# A minibinder against a RES domain-containing protein

The binder covered a largely hydrophobic helix near the N-terminus of a RES domain-containing protein, along with the loop after it and parts of the neighboring strands.

Target sequence: MPAAEFLIQHLSRTLWDPVNPRQLGSLDSTLRARVNGEIYRFATAATLARFQREPRRWCGVVRDPVCGICFIPERSSPSIEWVDGPYFFACDSTRTEFCRNPVLYAIERDY

Starting binder, 81 residues: SAAEREYRRLAREQLREMRRFVEAVEGISPEIRAGFIAKVARIRNELEAGASLKFLQEKILRFFERLGEHVTVEQIVAASN

This is the structural model for those sequences.
């Protein structure tokens, strides 16, 4: 992935559609997704659906909610589906710790 | 309107994150760093002067295209930590 595309995915996700960065994300709450507690906004239901089929491809750099390490999720990255979206982890031990006490680590953000 | 105010708030937050990233990323010369800091500042000034979000989006996309010529994905991840 070119560095420019990656910068867009990482640094524009609060405002622009991560699948189609030429479009502003809607403020409509039905066009919204979360990964690791971070909010992603979408211009259309179609780009939201594309993101949700493969969040690892579009989410950019995320932060492990337990250890705080920033990383790019890979196919092998441990994960759990949370109430409002997936959490990816840098390692198995942080996923295990999250599962023991999810309220402690789960992030809720309003952007 | 309320929506316009919220979009402008999000734009300010994004520009702040862009500035923090340029300040934090390692492996670029002081001259290149200063140039990108100046570009973020100009975009911020245009936002405060009332420039449309579509116009600012074009500036921001160009900013990332140019910055991407100077950094690697590994540097981006490292600067996020």
């Amino acid at each position: 992935m070119p560095a420019a595309e990656f910068l867009i995915q990482h640094l524009s996700r609060t405002l622009w559609d991560p699948v189609n960065p030429r479009q502003l994300g809607s403020l409509d709450s039905t066009l919204r997704a979360r990964v690791n507690g971070e909010i992603y906004r979408f211009a259309t239901a179609a780009t939201l659906a594309r993101f949700q089929r493969e969040p690892r491809r579009w989410c950019g750099v995320v932060r492990d909610p337990v250890c705080g390490i920033c990383f790019i999720p890979e196919r092998s990255s441990p994960s759990i589906e949370w109430v409002d979206g997936p959490y990816f982890f840098a390692c198995d031990s942080t996923r295990t710790e999250f599962c023991r006490n999810p309220v402690l680590y789960a992030i809720e953000r309003d952007y | 309107s309320a929506a316009e105010r919220e979009y402008r708030r999000l734009a300010r937050e994004q520009l702040r994150e862009m500035r923090r990233f340029v300040e934090a990323v390692e492996g670029i010369s002081p001259e290149i760093r200063a140039g990108f800091i100046a570009k973020v500042a100009r975009i911020r000034n245009e936002l405060e002067a009332g420039a449309s979000l579509k116009f600012l989006q074009e500036k921001i996309l160009r900013f990332f295209e140019r910055l991407g010529e100077h950094v690697t994905v590994e540097q981006i991840v490292a600067a996020s930590n």

At the start, binder helices 1 and 3 lay across target Leu7, Leu11, Trp16 and Leu24, while helix 4 reached target Phe6, Cys70 and Ile72. All structures and outcomes here came from computation, not from an assay. Each variant was made from, and compared with, the best design so far, called the parent sequence. Mutations always refer to the binder.

## 1. p.Gln14Asn/p.Phe21Lys

In predicted binding, p.Gln14Asn/p.Phe21Lys versus the parent sequence was a tie. Binder Gln14 had hydrogen-bonded to target Ser12 and rested against Leu11 and Trp16, whereas the shorter Asn only grazed target Leu15 and Trp16. Binder Lys21 gave up the ring's contacts with target Leu7 and Leu11. These losses did not explain the tie, and neither mutation was kept.

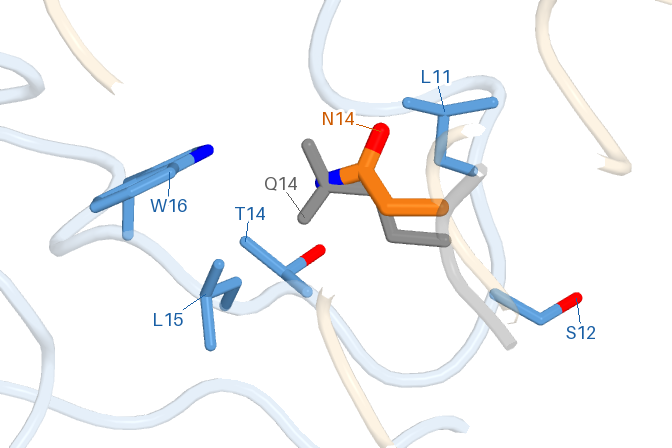
The p.Gln14Asn site, with the old side chain gray, the new one orange, and target Leu11, Ser12, Leu15 and Trp16 blue. Here and below, any dashes link polar atoms that lie close in one sampled model; the text follows the consensus of the predictions, so the two can differ.

## 2. p.Phe21Ala/p.Leu67Ile

When p.Phe21Ala/p.Leu67Ile was evaluated for binding, the computed call was neutral. Binder Ala21 still met target Leu11 but no longer reached Leu7, and binder Ile67 only brushed target Leu7, where leucine had packed. An aromatic ring at position 21 therefore seemed dispensable. The parent sequence stayed.

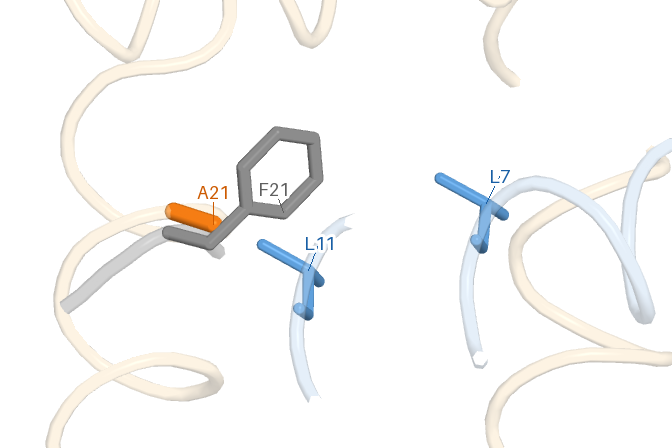
The p.Phe21Ala site beside target Leu7 and Leu11.

## 3. p.Leu61Met/p.Glu65Lys

The prediction was that p.Leu61Met/p.Glu65Lys left binding about the same. Binder Met61 preserved the contact with target Ile8 but lost that with Arg22, whose backbone also lost its hydrogen bond to binder Gln57. Position 65 hardly reached target Ala4 with either charge, perhaps explaining why the reversal was tolerated. Neither mutation was retained.

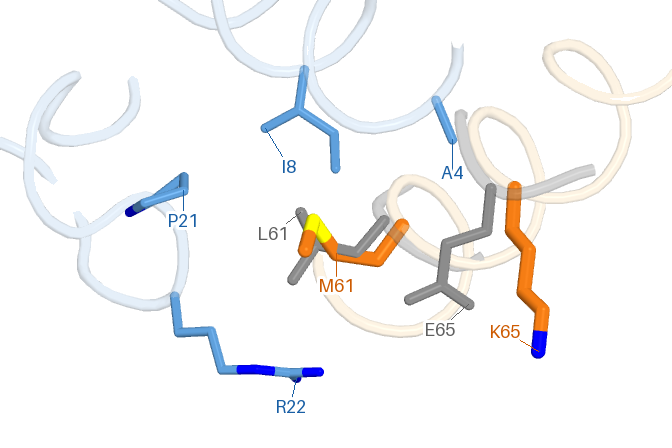
Mutations p.Leu61Met/p.Glu65Lys with target Ala4, Ile8, Pro21 and Arg22.

## 4. p.Phe21Ile/p.Val73Tyr

Modelled binding after p.Phe21Ile/p.Val73Tyr was reduced. Binder Ile21 lost target Leu7 and only skimmed Leu11, while binder Tyr73 kept valine's contact with target Phe6 and added Ile72. Since earlier replacements at position 21 had been tolerated, the bulky tyrosine was the likelier cause, though its contacts showed no obvious defect. The variant was dropped.

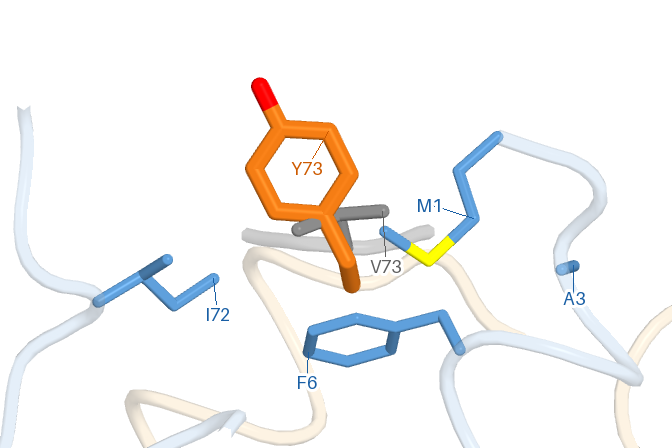
The p.Val73Tyr site among target Met1, Ala3, Phe6 and Ile72.

## 5. p.Met18Trp/p.Ile60Lys

Comparing p.Met18Trp/p.Ile60Lys with the parent sequence gave the predicted advantage to the variant. Binder Met18 had made no lasting contact, but Trp18 lay against target Leu11 and hydrogen-bonded to its backbone. Binder Lys60 kept isoleucine's packing against target Trp16 and added a hydrogen bond to the backbone of target Pro21.

Both new side chains combine a nonpolar body with a hydrogen-bond donor, which plausibly suited a hydrophobic surface edged by free backbone carbonyls. The pair was carried forward, with the credit undivided.

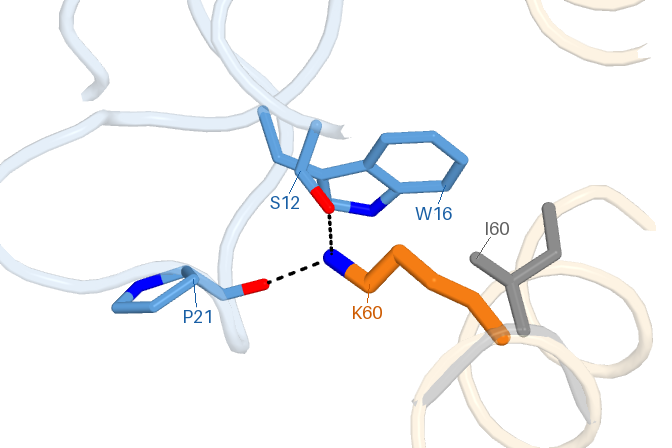
The p.Ile60Lys site with target Ser12, Trp16 and Pro21.

## 6. p.Leu10Phe/p.Gln57Glu

The computed effect of p.Leu10Phe/p.Gln57Glu on binding was unfavorable. Binder Phe10 stayed against target Arg41 but exchanged target Leu15 for Leu27 and Tyr111. Binder Glu57 gained a hydrogen bond to target Trp16 and lost the one to the Arg22 backbone, consistent with a carboxylate being unable to donate as an amide does. Either change could have been responsible, and both were discarded.

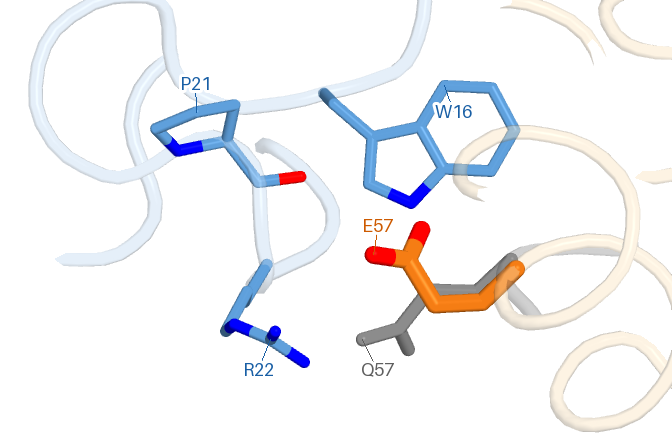
The p.Gln57Glu site with target Trp16, Pro21 and Arg22.

## 7. p.Ala3Lys/p.Glu13Leu

The pair p.Ala3Lys/p.Glu13Leu was predicted to strengthen binding. Binder Leu13 settled against target Tyr111, where glutamate had found no stable partner. Binder Lys3, like the alanine before it, scarcely met target Leu27. Nonpolar contact with the tyrosine ring was the more apparent explanation, although neither mutation was tested alone. Both entered the parent sequence.

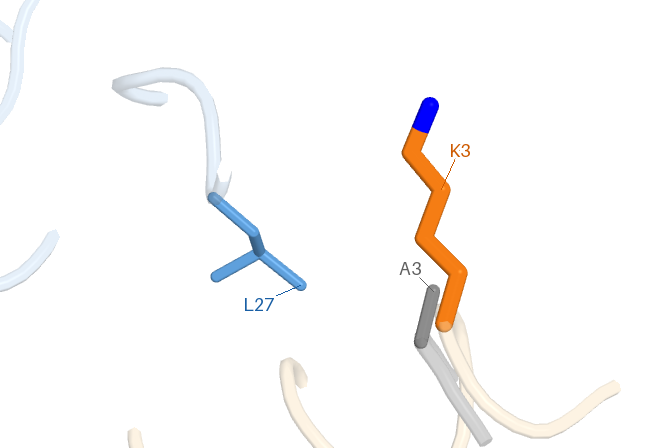
The p.Ala3Lys site near target Leu27.

## 8. p.Trp18Met/p.Lys60Ile

After p.Trp18Met/p.Lys60Ile, predicted binding was greatly reduced. Restoring the starting residues removed their hydrogen bonds to the backbones of target Leu11 and Pro21. Binder Ile60 still leaned on target Trp16, but binder Leu56 no longer did. The reversal supported the value of the tryptophan and lysine as a pair, and both stayed in the parent sequence.

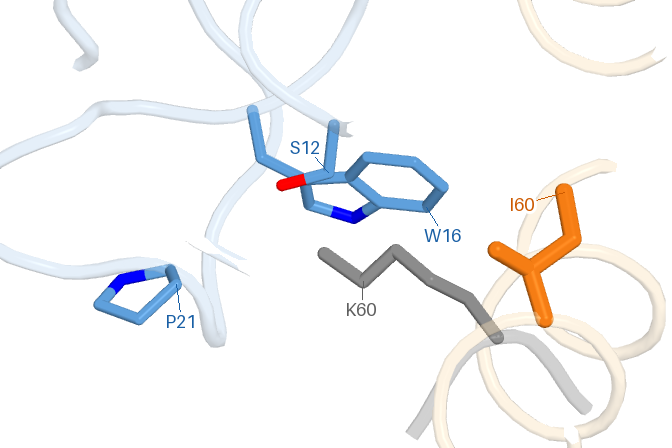
The p.Lys60Ile site with target Ser12, Trp16 and Pro21.

## 9. p.Arg9Leu/p.Asn81Glu

Against p.Arg9Leu/p.Asn81Glu, the parent sequence held the advantage in computed binding and was retained. Neither residue at binder position 9 engaged the target consistently. Binder Glu81 remained against target Cys70 but lost asparagine's hydrogen bond to that backbone, while its own backbone bonded to target Arg63. Losing the amide may have mattered, though an indirect effect of position 9 remained possible.

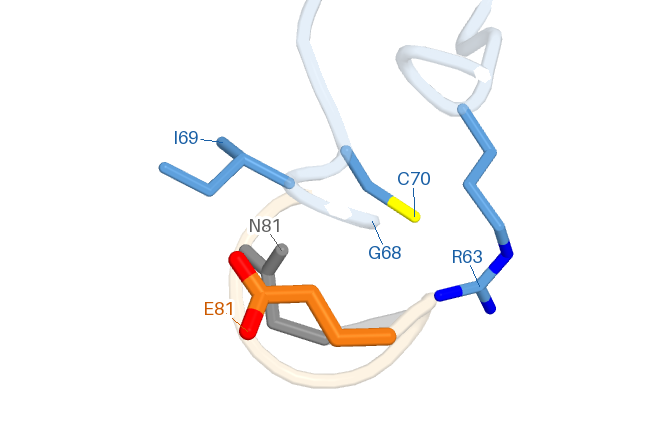
The p.Asn81Glu site with target Arg63, Gly68, Ile69 and Cys70.

## 10. p.Leu67Glu/p.Ile76Leu

Evaluation of p.Leu67Glu/p.Ile76Leu returned a strongly unfavorable binding prediction. Binder Glu67 lost leucine's contact with target Leu7. Binder Leu76 kept target Phe6 and Leu7 and also reached His10 and Val61, and a salt bridge appeared between binder Glu65 and target Arg22. Placing a charge beside the hydrophobic helix probably outweighed those gains. The variant was set aside.

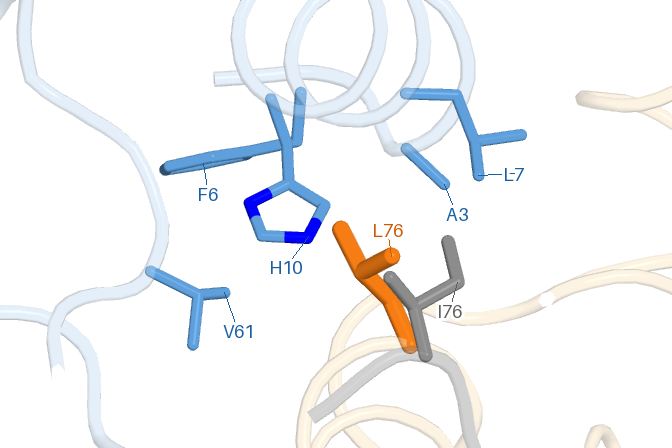
The p.Ile76Leu site with target Phe6, Leu7, His10 and Val61.

## 11. p.Phe21Arg/p.Leu67Asn

The prediction for p.Phe21Arg/p.Leu67Asn was much weaker binding. The binder shifted on the target, and its Asn67 lost contact with target Leu7. Binder Arg21 left target Leu7 and Leu11 for Phe6 and His10, forming a salt bridge with target Glu38 but approaching the like-charged Arg109. A polar residue at position 67 was again suspect, as was charge repulsion. Neither mutation was kept.

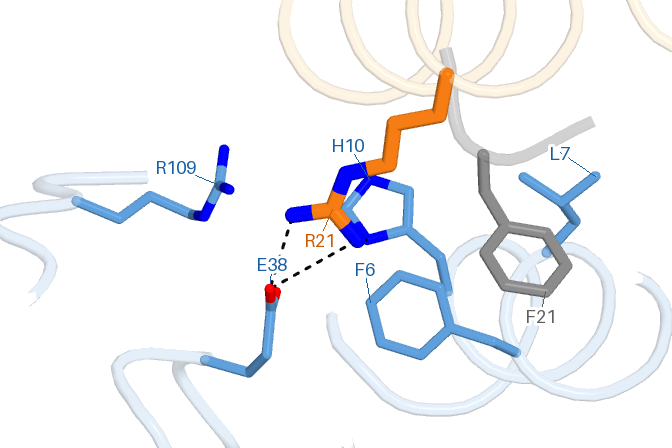
The p.Phe21Arg site, with the old binder overlaid on the new pose, near target Phe6, His10, Glu38 and Arg109.

## 12. p.Trp18Tyr/p.Val73Glu

Expected binding after p.Trp18Tyr/p.Val73Glu fell sharply. Binder Tyr18 touched target Leu11 but hydrogen-bonded to Ser12 instead of the Leu11 backbone, and binder Lys60 lost its bond to target Pro21. Binder Glu73 stayed against target Phe6, putting a carboxylate where valine had offered hydrocarbon. Either the lost backbone bonds or that mismatch could explain the fall. The parent sequence stood.

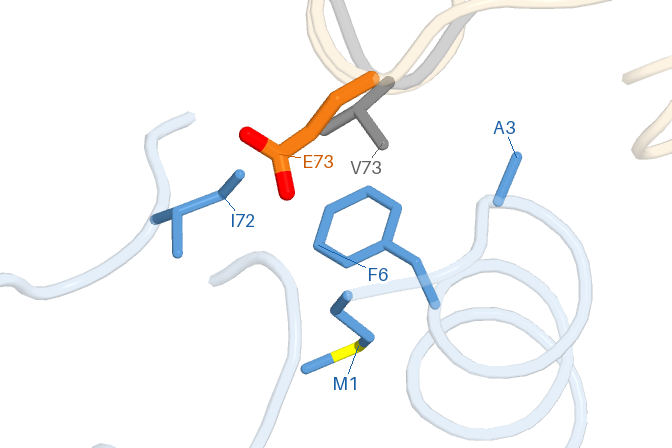
The p.Val73Glu site among target Met1, Ala3, Phe6 and Ile72.

## 13. p.Leu13Trp/p.Leu56Ile

The variant p.Leu13Trp/p.Leu56Ile and the parent sequence were about level in predicted binding. Binder Trp13 kept target Tyr111 and extended to Thr14, while binder Ile56 retained only a glancing contact with target Trp16. A gain and a loss may have cancelled, or neither mattered much. The mutations were not adopted.

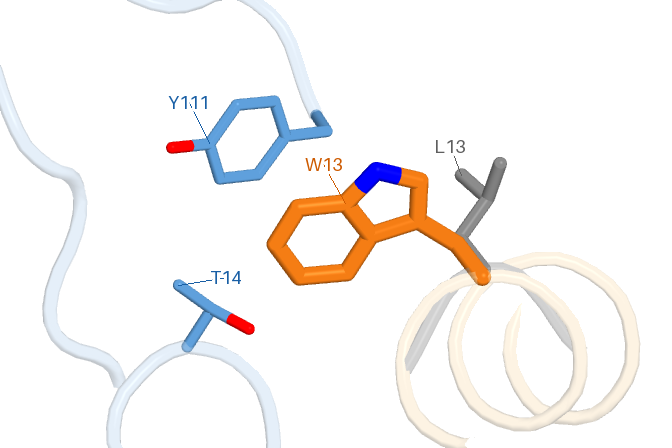
The p.Leu13Trp site with target Thr14 and Tyr111.

## 14. p.Leu13Thr/p.Phe64Trp

For p.Leu13Thr/p.Phe64Trp, the computed call on binding was strongly unfavorable. The smaller, more polar Thr13 of the binder lost target Tyr111. Binder Trp64 met target Leu7, Ile8 and Leu11, just as phenylalanine had. The larger ring may have fitted poorly, but its effect could not be separated from the lost tyrosine contact. Both mutations were dropped.

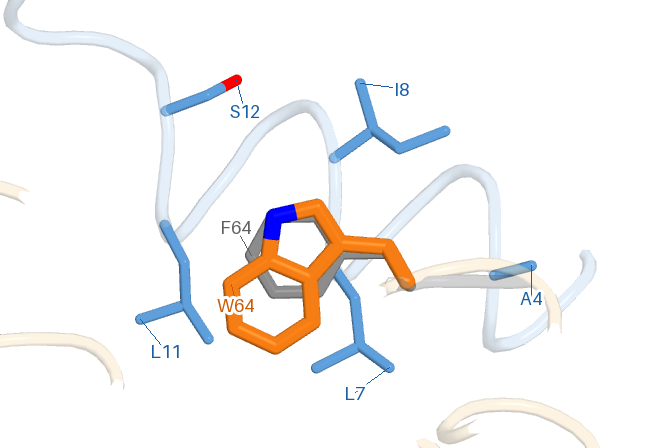
The p.Phe64Trp site with target Leu7, Ile8 and Leu11.

## 15. p.Gly68Leu/p.Ile76Ser

Together, p.Gly68Leu/p.Ile76Ser were predicted to weaken binding greatly. Binder Ser76 gave up isoleucine's packing against target Phe6 and Leu7, and binder Ser80 lost its backbone hydrogen bond to target Arg63. Binder Leu68 pressed on target Ala4, which glycine had only skirted. Lost hydrophobic cover, added bulk near the target helix, or both could have been responsible. The parent sequence was unchanged.

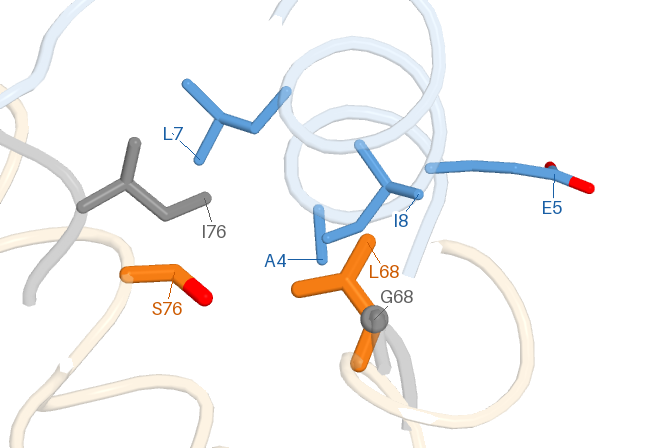
Mutations p.Gly68Leu/p.Ile76Ser, with the old binder overlaid on the new pose, near target Ala4, Glu5, Leu7 and Ile8.

## 16. p.Leu13Trp/p.Phe64Tyr

Modelled binding after p.Leu13Trp/p.Phe64Tyr was lower. Binder Trp13 again met target Thr14 and Tyr111. Binder Tyr64 kept phenylalanine's packing and hydrogen-bonded to target Ser12 and the Leu11 backbone, while binder Trp18 lost its own bond to that backbone. Because Trp13 had been tolerated in variant 13, competition from the new hydroxyl seemed the likelier cause. The variant was not kept.

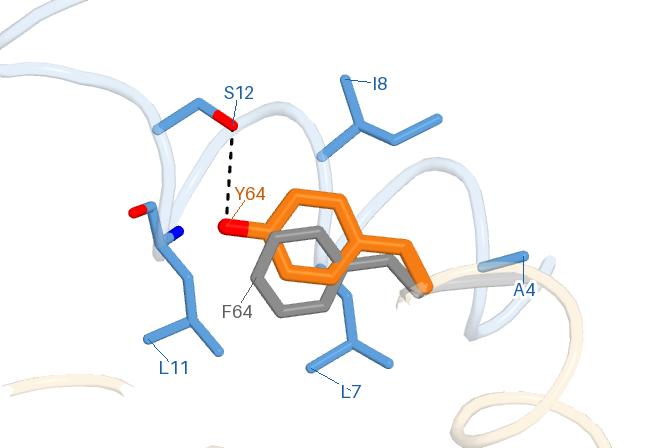
The p.Phe64Tyr site with target Leu7, Ile8, Leu11 and Ser12.

## 17. p.Phe64Leu/p.Glu65Thr

Between p.Phe64Leu/p.Glu65Thr and the parent sequence, predicted binding favored the variant. Binder Leu64 still covered target Leu7, Ile8 and Leu11, and binder Thr65 remained peripheral, brushing target Ala4 and Ile8. Nearby, binder Trp18 gained packing against target Leu11, and binder Gln14 gained hydrogen bonds to target Trp16 and the Ser12 backbone. A smaller residue at position 64 may have let these neighbors settle, consistent with the poorer tryptophan and tyrosine variants, though threonine could have contributed. Both mutations were kept.

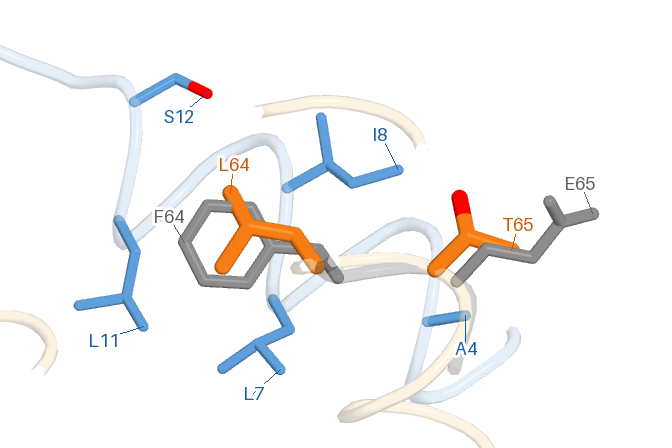
Mutations p.Phe64Leu/p.Glu65Thr with target Ala4, Leu7, Ile8, Leu11 and Ser12.

## The final design

Variant 17 was the best overall, carrying p.Ala3Lys/p.Glu13Leu/p.Met18Trp/p.Ile60Lys/p.Phe64Leu/p.Glu65Thr. Its predicted binding was far better than that of the starting binder, and its interface was modelled with confidence.

Final sequence: SAKEREYRRLARLQLREWRRFVEAVEGISPEIRAGFIAKVARIRNELEAGASLKFLQEKKLRFLTRLGEHVTVEQIVAASN

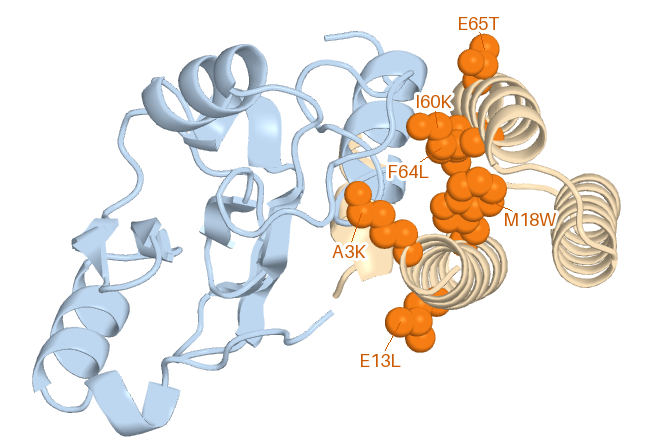
The whole final complex, with the target pale blue, the binder pale orange, and side chains that differ from the start as orange spheres.

## What the target wanted from a binder

The predictions favored medium-sized aliphatic side chains over the target's hydrophobic helix: binder Leu64, Leu67, Val73 and Ile76 together covered target Phe6, Leu7, Ile8 and Leu11. They also favored a sizeable nonpolar residue at binder position 13, against target Tyr111. Binder Tyr7 and Leu10 covered the region around target Leu15, although Tyr7 was never varied.

Around this core, the preferred designs offered hydrogen-bond donors to the target backbone. The clearest case was binder Trp18 with Lys60, reaching target Leu11 and Pro21. The amides of binder Gln57 and Asn81 played a similar role at target Arg22 and Cys70. Binder Phe21 and Gln14 proved more replaceable than their contacts suggested.

Since mutations came in pairs, the cautions remained inferences. The predictions disfavored polar or charged residues at binder positions 67, 73 and 76, larger rings at 64, added bulk at 68 or 73, and carboxylates in place of the amides at 57 and 81.